Mutations in a nanobody designed against Chloroflexota phosphoheptose isomerase

Target sequence: MDIRQYFATVQAVIDTVPYAAVDAVVDALMQAAQSGNTVYIFGNGGGAATATHFGCDLAKRTNVDGQPRFRVISLTDNNALMTALSNDISYDQVFAEQLEPLVRAGDVVIGISGSGNSRNVLNAITVAHDAGAVTVGFSGFDGGKLDAMVDLPVHVNHNDMAMVEDIHLMLEHAICEKLRALRLAAAEMPVVAELNA

Starting nanobody (VHH) sequence: DVQLVESGGGLVQAGGSLGLSCAASGTFFFVIRMGWYRQAPGKQREMVATSSSSSKTDYADSAKGRFTISRDNAKNTVYLQMNSLKPEDTAVYYCNYQTLTRDGEPLSYWGQGTQVTVSS

The two are predicted to dock like this:
Amino acid sequence: MDIRQYFATVQAVIDTVPYAAVDAVVDALMQAAQSGNTVYIFGNGGGAATATHFGCDLAKRTNVDGQPRFRVISLTDNNALMTALSNDISYDQVFAEQLEPLVRAGDVVIGISGSGNSRNVLNAITVAHDAGAVTVGFSGFDGGKLDAMVDLPVHVNHNDMAMVEDIHLMLEHAICEKLRALRLAAAEMPVVAELNA
Amino acid sequence: DVQLVESGGGLVQAGGSLGLSCAASGTFFFVIRMGWYRQAPGKQREMVATSSSSSKTDYADSAKGRFTISRDNAKNTVYLQMNSLKPEDTAVYYCNYQTLTRDGEPLSYWGQGTQVTVSS
């Protein structure tokens, strides 16, 4: 596949994204910021890079003076903890072990797995569900187990990992742009007394 | 359709205390600001206290040090604790929710008002 055809295919796949599900993720994140809940994000490989980037964007790019800051933790950022949990327990538990002492009801937990079958992602989603968190799954291919397990499935229905990962990163950027736009609109609303009739 | 219901108004002696509450009957996508306003006979409605989504509070000068706004986001309820009440605090008290729709449209909701009367 040449480079031009790669992007033509990505464009076609983007048209099939479940945008109602993406809107539901925006809703959940807006509610989490309002309620002071925490957002957790994790994944493997390119999904880990996206988790870190999404966490960065939520923590900074969405900031608007006078609006509640996101409380966000990417579970892919502490390399020492990742290696300790992998060595001492298993790689299957690296996200679940980090999440279990932290997660509370009403938190938002975002698992990223292109195959939808990464065991460490699935194990952490189970912990989130049992804690009463809102679960979000970013998947590709056939969606795997992840797509069926989460409250808010975001399935990129395509059998190319690179294109799936590109679209997952595009989606987190678009979500953060929408969040910023909503928070700017909120910040510009005047106190009603100035509009008194 | 969302309705706001105020409660807690009534008659109280000067120097007394009164607590108001306002609960929304439905859910909102996002609440920008909750607030208490009042209108005395022959006067314009004025802001008394507001609480933003980031928990920042703002008070009218006449309320500072005597009134406290608080909120319970889980119950979608805003409160106004009024202490050291004076006859000039006599007014109809209204709650207001300023909200944002998913499409970024600002909306404003008002309660029916609750009478507060402070006798000398």

The site on the isomerase comprises two helical stretches, Asp23 to Ser35 and Lys178 to Ala186, a loop at Gly66 to Pro68, and a largely hydrophobic tail beginning at Met189. The binder's CDR1 and CDR3 loops meet the helices and tail, while CDR2 reaches the target's Gly66 loop. Numbering is sequential along each chain and follows no antibody scheme.

All structures and binding effects here are computed, not measured. Each mutant is made from, and compared with, the best design so far, called the template.

(1) Arg33→Lys with Arg102→Lys is flagged for a large predicted loss of affinity. In the template, Arg33 hydrogen-bonds to the backbone of target Met189 and lies against target Val191, while Arg102 forms a salt bridge with target Asp27. The mutant cannot be placed reliably on the target. Lysine keeps the charge but lacks arginine's broad guanidinium group, so charge alone appears insufficient at one or both positions.

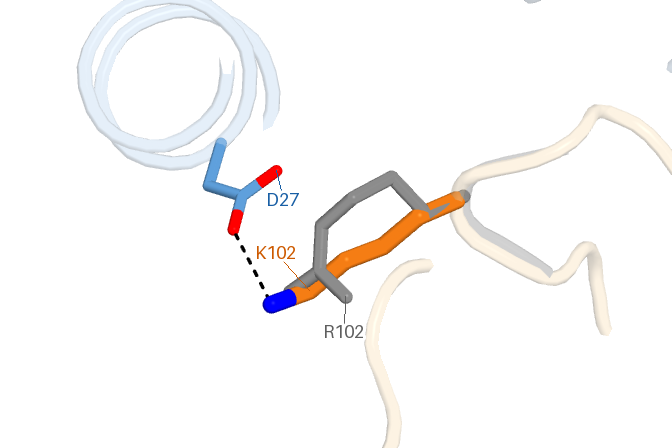
Arg102→Lys beside target Asp27, with the old side chain gray, the new one orange and target residues blue. These views use one predicted model apiece and draw its polar contacts as dashes; the text counts only contacts that most of the models share.

(2) With Arg33→Lys, Asn96→Met and Gly104→Ile, the modelled interaction is greatly weakened. Binder Asn96 originally just grazes target Val192, and binder Gly104 skims target Leu182 and Ala185. No dependable complex emerges. A branched side chain in place of glycine could crowd the helix or distort CDR3, but its effect cannot be separated from the others.

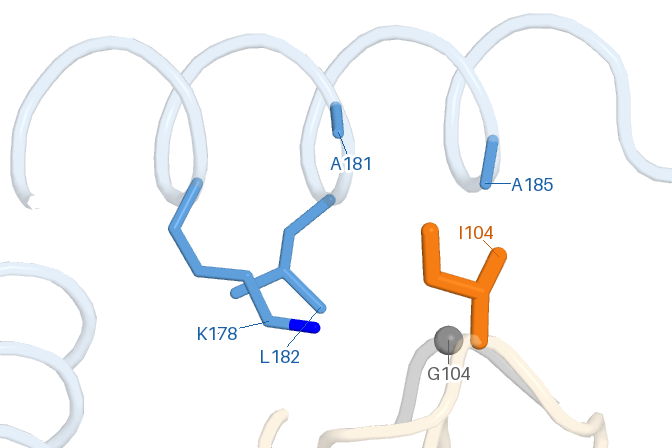
Gly104→Ile with target Lys178, Ala181, Leu182 and Ala185.

(3) Ser54→Tyr and Pro106→Val leave the binder's predicted hold looser than the template's. Before mutation, Ser54 hydrogen-bonds to the backbone of target Gly66 and Pro106 rests on target Met189; the new contacts are uncertain. Tyrosine may be too bulky beside the target loop, or CDR3 may need proline's rigidity.

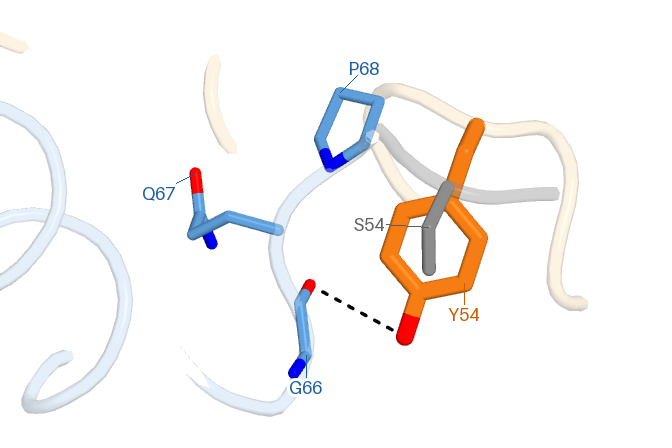
Ser54→Tyr with target Gly66, Gln67 and Pro68.

(4) For Ser54→Phe with Leu100→Ser, the computed verdict is a severely impaired binder. Phenylalanine lacks the hydroxyl that reaches target Gly66, and serine offers little of the nonpolar surface that Leu100 lays on target Leu182 and Ala185. Either loss could matter, although there is no trustworthy bound structure to inspect.

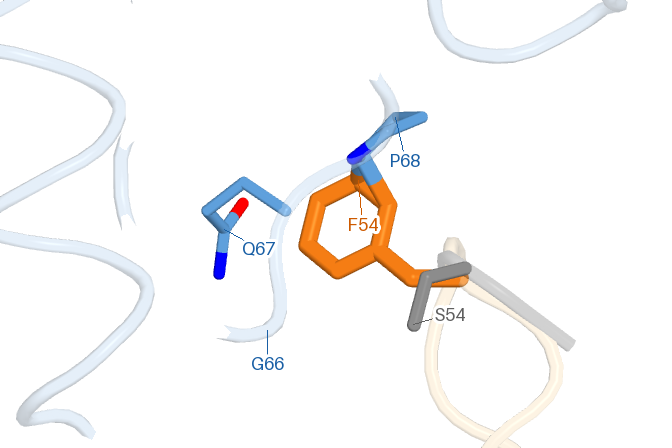
Ser54→Phe with target Gly66, Gln67 and Pro68.

(5) The Thr99→Val, Gly104→Leu form is predicted to grip the target far less tightly. Both original residues are peripheral, Thr99 near target Met189 and Gly104 near target Leu182 and Ala185, and the mutant's placement is unresolved. Such marginal contacts do not explain the loss. Together with mutant 2, it hints that CDR3 needs glycine's small size or flexibility.

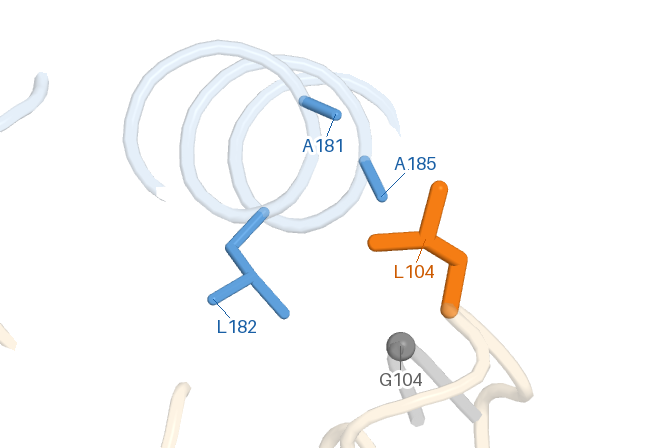
Gly104→Leu with target Ala181, Leu182 and Ala185.

(6) Leu100→Asn with Leu107→Trp is flagged for a steep fall in predicted affinity. Asparagine puts a polar amide where leucine covers target Leu182 and Ala185, and tryptophan adds bulk where Leu107 only brushes target Met189. No clear binding arrangement results. As in mutant 4, a polar residue at binder position 100 is a plausible but unisolated cause.

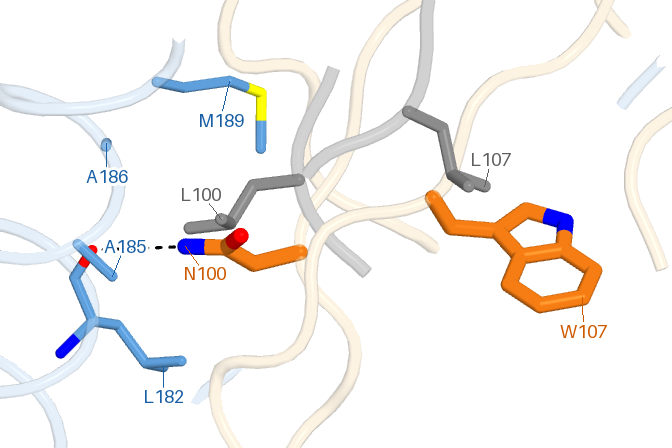
Leu100→Asn and Leu107→Trp with target Leu182, Ala185, Ala186 and Met189.

(7) With Ile32→Phe alone, the modelled interaction is weakened. Binder Ile32 sits against target Ala186 and Met189, where the helix gives way to the tail. The phenylalanine's contacts cannot be assigned, but a rigid aromatic ring probably fits this spot less well than a compact aliphatic group.

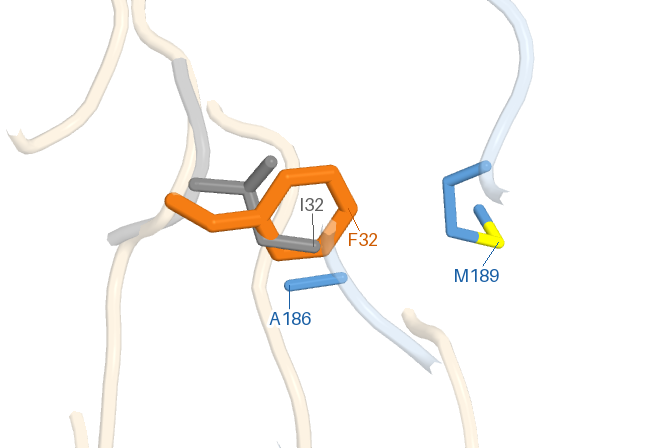
Ile32→Phe with target Ala186 and Met189.

(8) Val31→Ile leaves the predicted hold about as it was. Either residue hydrogen-bonds to target Gln34 through its own backbone, an interaction that an extra side-chain carbon need not disturb. The starting design remains the template.

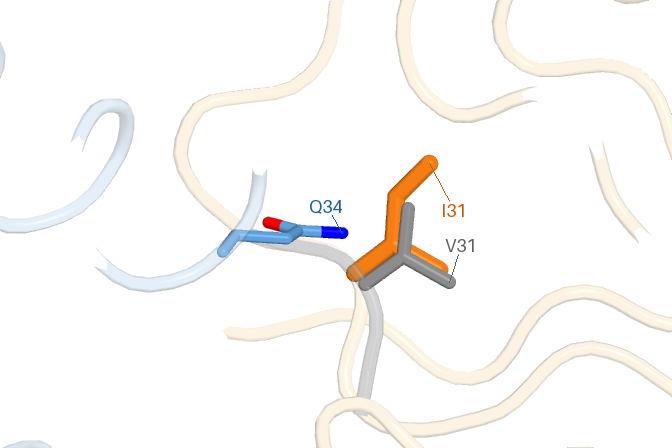
Val31→Ile with target Gln34.

(9) For Phe29→Leu, the computed verdict is an improved binder, which becomes the template. Phe29 lies against target Asp27, Met30 and Leu182, whereas Leu29 makes a backbone hydrogen bond to target Gln31. Binder Phe30 trades target Gln34 for Asp27, binder Leu100 trades target Leu182 for Met189, and binder Pro106 eases off target Met189. The smaller side chain may let CDR1 settle more comfortably against the helix.

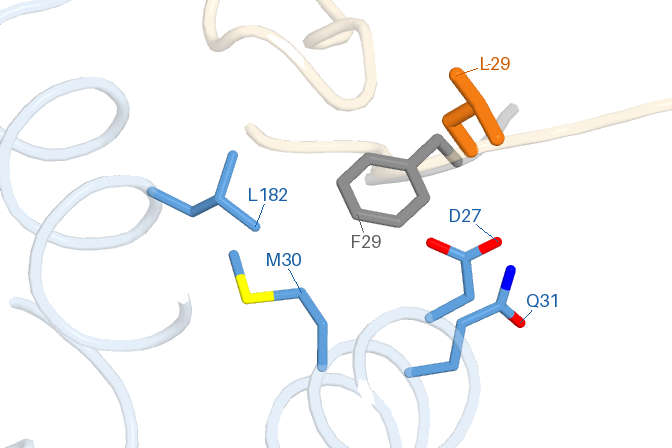
Phe29→Leu with target Asp27, Met30, Gln31 and Leu182.

(10) The Ile32→Met, Arg102→Lys, Pro106→Ser form is expected to grip far less tightly. In the template, Ile32 contacts target Ala186 and Met189, and Pro106 is marginal. Binder Arg102 lies along target Asp23, pairs with Asp27 and bonds through its backbone to Lys178. The mutant has no reliable bound geometry. Lysine's shorter reach is again suspect, though a flexible methionine or the loss of proline could also contribute.

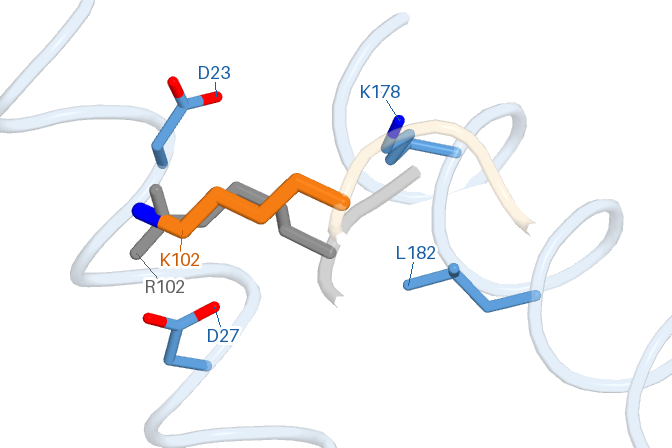
Arg102→Lys with target Asp23, Asp27, Lys178 and Leu182.

(11) Val31→Ile with Ser54→Gly is flagged for a predicted affinity gain, and both mutations are carried forward. Ile31 keeps the backbone bond to target Gln34. Gly54 gives up serine's bond to target Gly66 and only grazes target Pro68, so the contacts do not explain the gain. Because Val31→Ile is neutral on the earlier template, glycine is the likelier contributor, perhaps by relaxing the CDR2 turn.

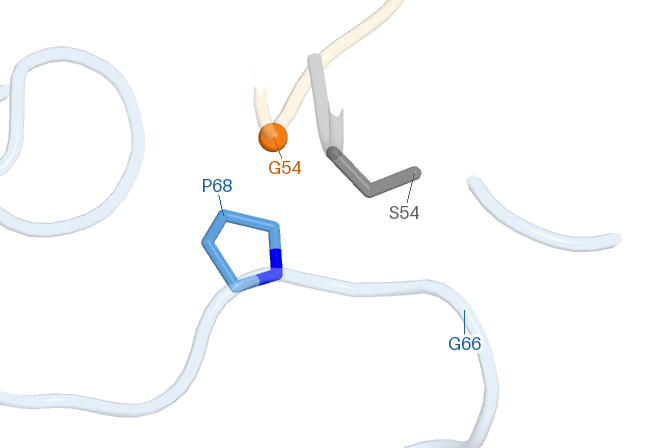
Ser54→Gly with target Gly66 and Pro68.

(12) With Phe30→Tyr, Ile32→Val and Arg33→Tyr, the modelled interaction is strengthened, and all three enter the template. Phe30 contacts target Asp27, Met30, Gln31 and Leu182; Tyr30 instead lies on target Met30, Gln34 and Ala186 and hydrogen-bonds to Gln67, plausibly through its added hydroxyl. Val32 retains isoleucine's contacts with target Ala186 and Met189. Tyr33 keeps arginine's bond to the target Met189 backbone and its contact with Val191, losing a bond to Pro190 but adding packing against Met189. Elsewhere, binder Phe28 and Ser53 gain hydrogen bonds to target Gln31 and Gln67, respectively, binder Gln44 meets target Asn196, and binder Gln98 leaves target Met189. No single mutation can be credited.

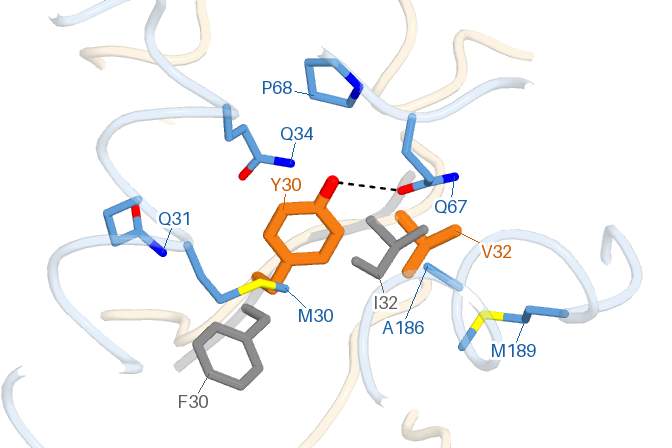
Phe30→Tyr and Ile32→Val with target Met30, Gln31, Gln34, Gln67, Pro68, Ala186 and Met189.

(13) Asn96→Leu and Ser108→Asp leave the predicted hold tighter, and both are retained. Leu96 presses against target Val192, which asparagine scarcely reaches, while binder position 108 stays at the fringe of that valine. Binder Leu100 returns from target Met189 to Leu182, and binder Tyr33 and Trp110 lose packing against target Met189 and Val192, respectively. A better hydrophobic match to the tail is a reasonable explanation, although the aspartate may contribute.

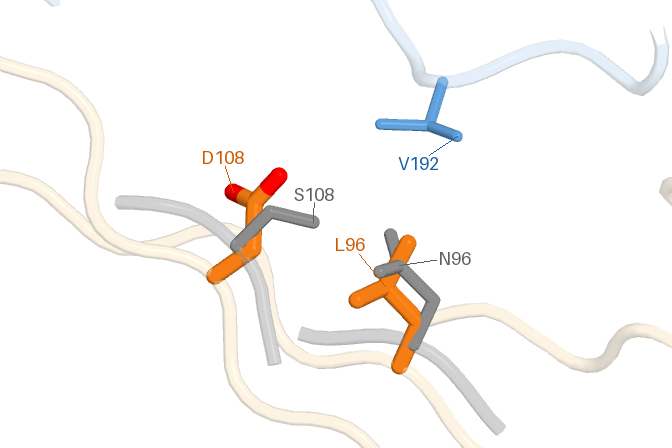
Asn96→Leu and Ser108→Asp with target Val192.

(14) For Leu29→Phe, Tyr30→Trp and Leu100→Tyr, the computed verdict is a greatly impaired binder. In this template, Leu29 rests on target Asp27 and Met30, Tyr30 spans both helices and bonds to target Gln67, and Leu100 covers target Leu182 and Ala185. The mutant yields no credible complex. Every replacement is larger, which suggests crowding, and tryptophan also lacks tyrosine's hydroxyl.

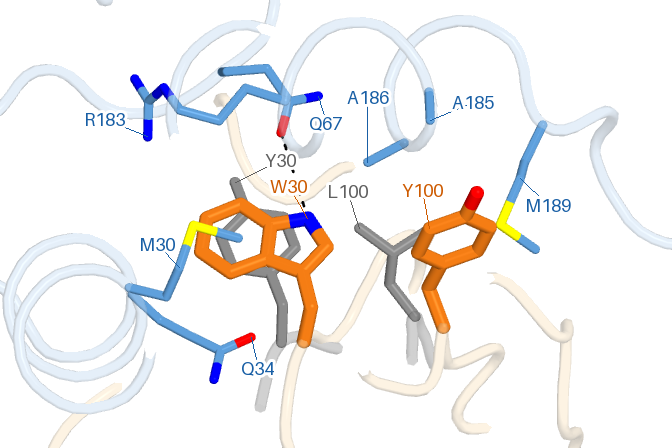
Tyr30→Trp and Leu100→Tyr with target Met30, Gln34, Gln67, Arg183, Ala185, Ala186 and Met189.

(15) The Tyr33→Arg, Gly54→Ser, Asp58→Glu form is predicted to grip less tightly and is not retained. Arg33 preserves tyrosine's contacts and adds a bond to the backbone of target Pro190. Ser54 still bonds to target Gly66, but the backbone-to-backbone bond that Gly54 makes in this template is gone. Glu58 just reaches target Val191, where aspartate has no steady contact. Binder Ser53 exchanges its bond to target Gln67 for contact with Pro68, binder Leu29 leaves target Met30, and binder Ile31 replaces Asn73 in packing against target Gln34. A less favorable seating of CDR2 may outweigh arginine's extra bond.

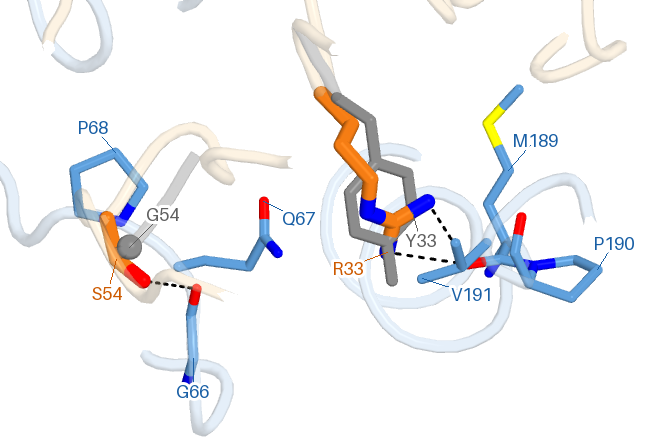
Tyr33→Arg and Gly54→Ser with target Gly66, Gln67, Pro68, Met189, Pro190 and Val191.

The best design is mutant 13, which carries Phe29→Leu, Phe30→Tyr, Val31→Ile, Ile32→Val, Arg33→Tyr, Ser54→Gly, Asn96→Leu and Ser108→Asp. It is predicted to bind far better than the starting nanobody, and its interface is modelled with confidence.

Final sequence: DVQLVESGGGLVQAGGSLGLSCAASGTFLYIVYMGWYRQAPGKQREMVATSSSGSKTDYADSAKGRFTISRDNAKNTVYLQMNSLKPEDTAVYYCLYQTLTRDGEPLDYWGQGTQVTVSS

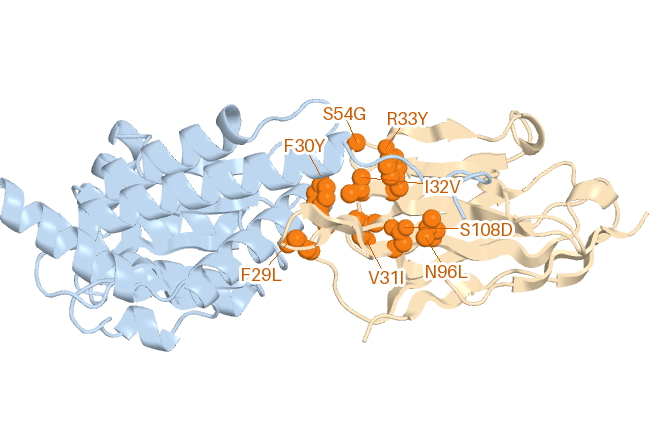
The final complex, with the target pale blue, the binder pale orange and side chains that differ from the start as orange spheres.

Against the target helices, the predictions favor moderately sized aliphatic side chains at binder positions 29, 32 and 100, with a tyrosine at 30 that can both pack and reach target Gln67. Binder Arg102 supplies the salt bridge to target Asp27. Binder positions 28 and 31 bond through their backbones, and 31 accepts valine or isoleucine.

Along the tail, the predictions favor hydrophobic cover for target Val191 and Val192 combined with hydrogen bonds to the exposed backbone, roles shared among binder Tyr33, Tyr37, Thr50, Leu96 and Gln98. Beside the target's Gly66 loop, they favor a hydrogen-bonding serine at binder position 53 and glycine at 54.

The clearest single change to avoid in the binder is phenylalanine at 32, and phenylalanine at 29 also fares worse than leucine. Lysine at 33 or 102, aromatics at 54, tryptophan at 30, serine, asparagine or tyrosine at 100, and bulky replacements for Gly104 are disfavored too, although these predictions come only from combined mutations.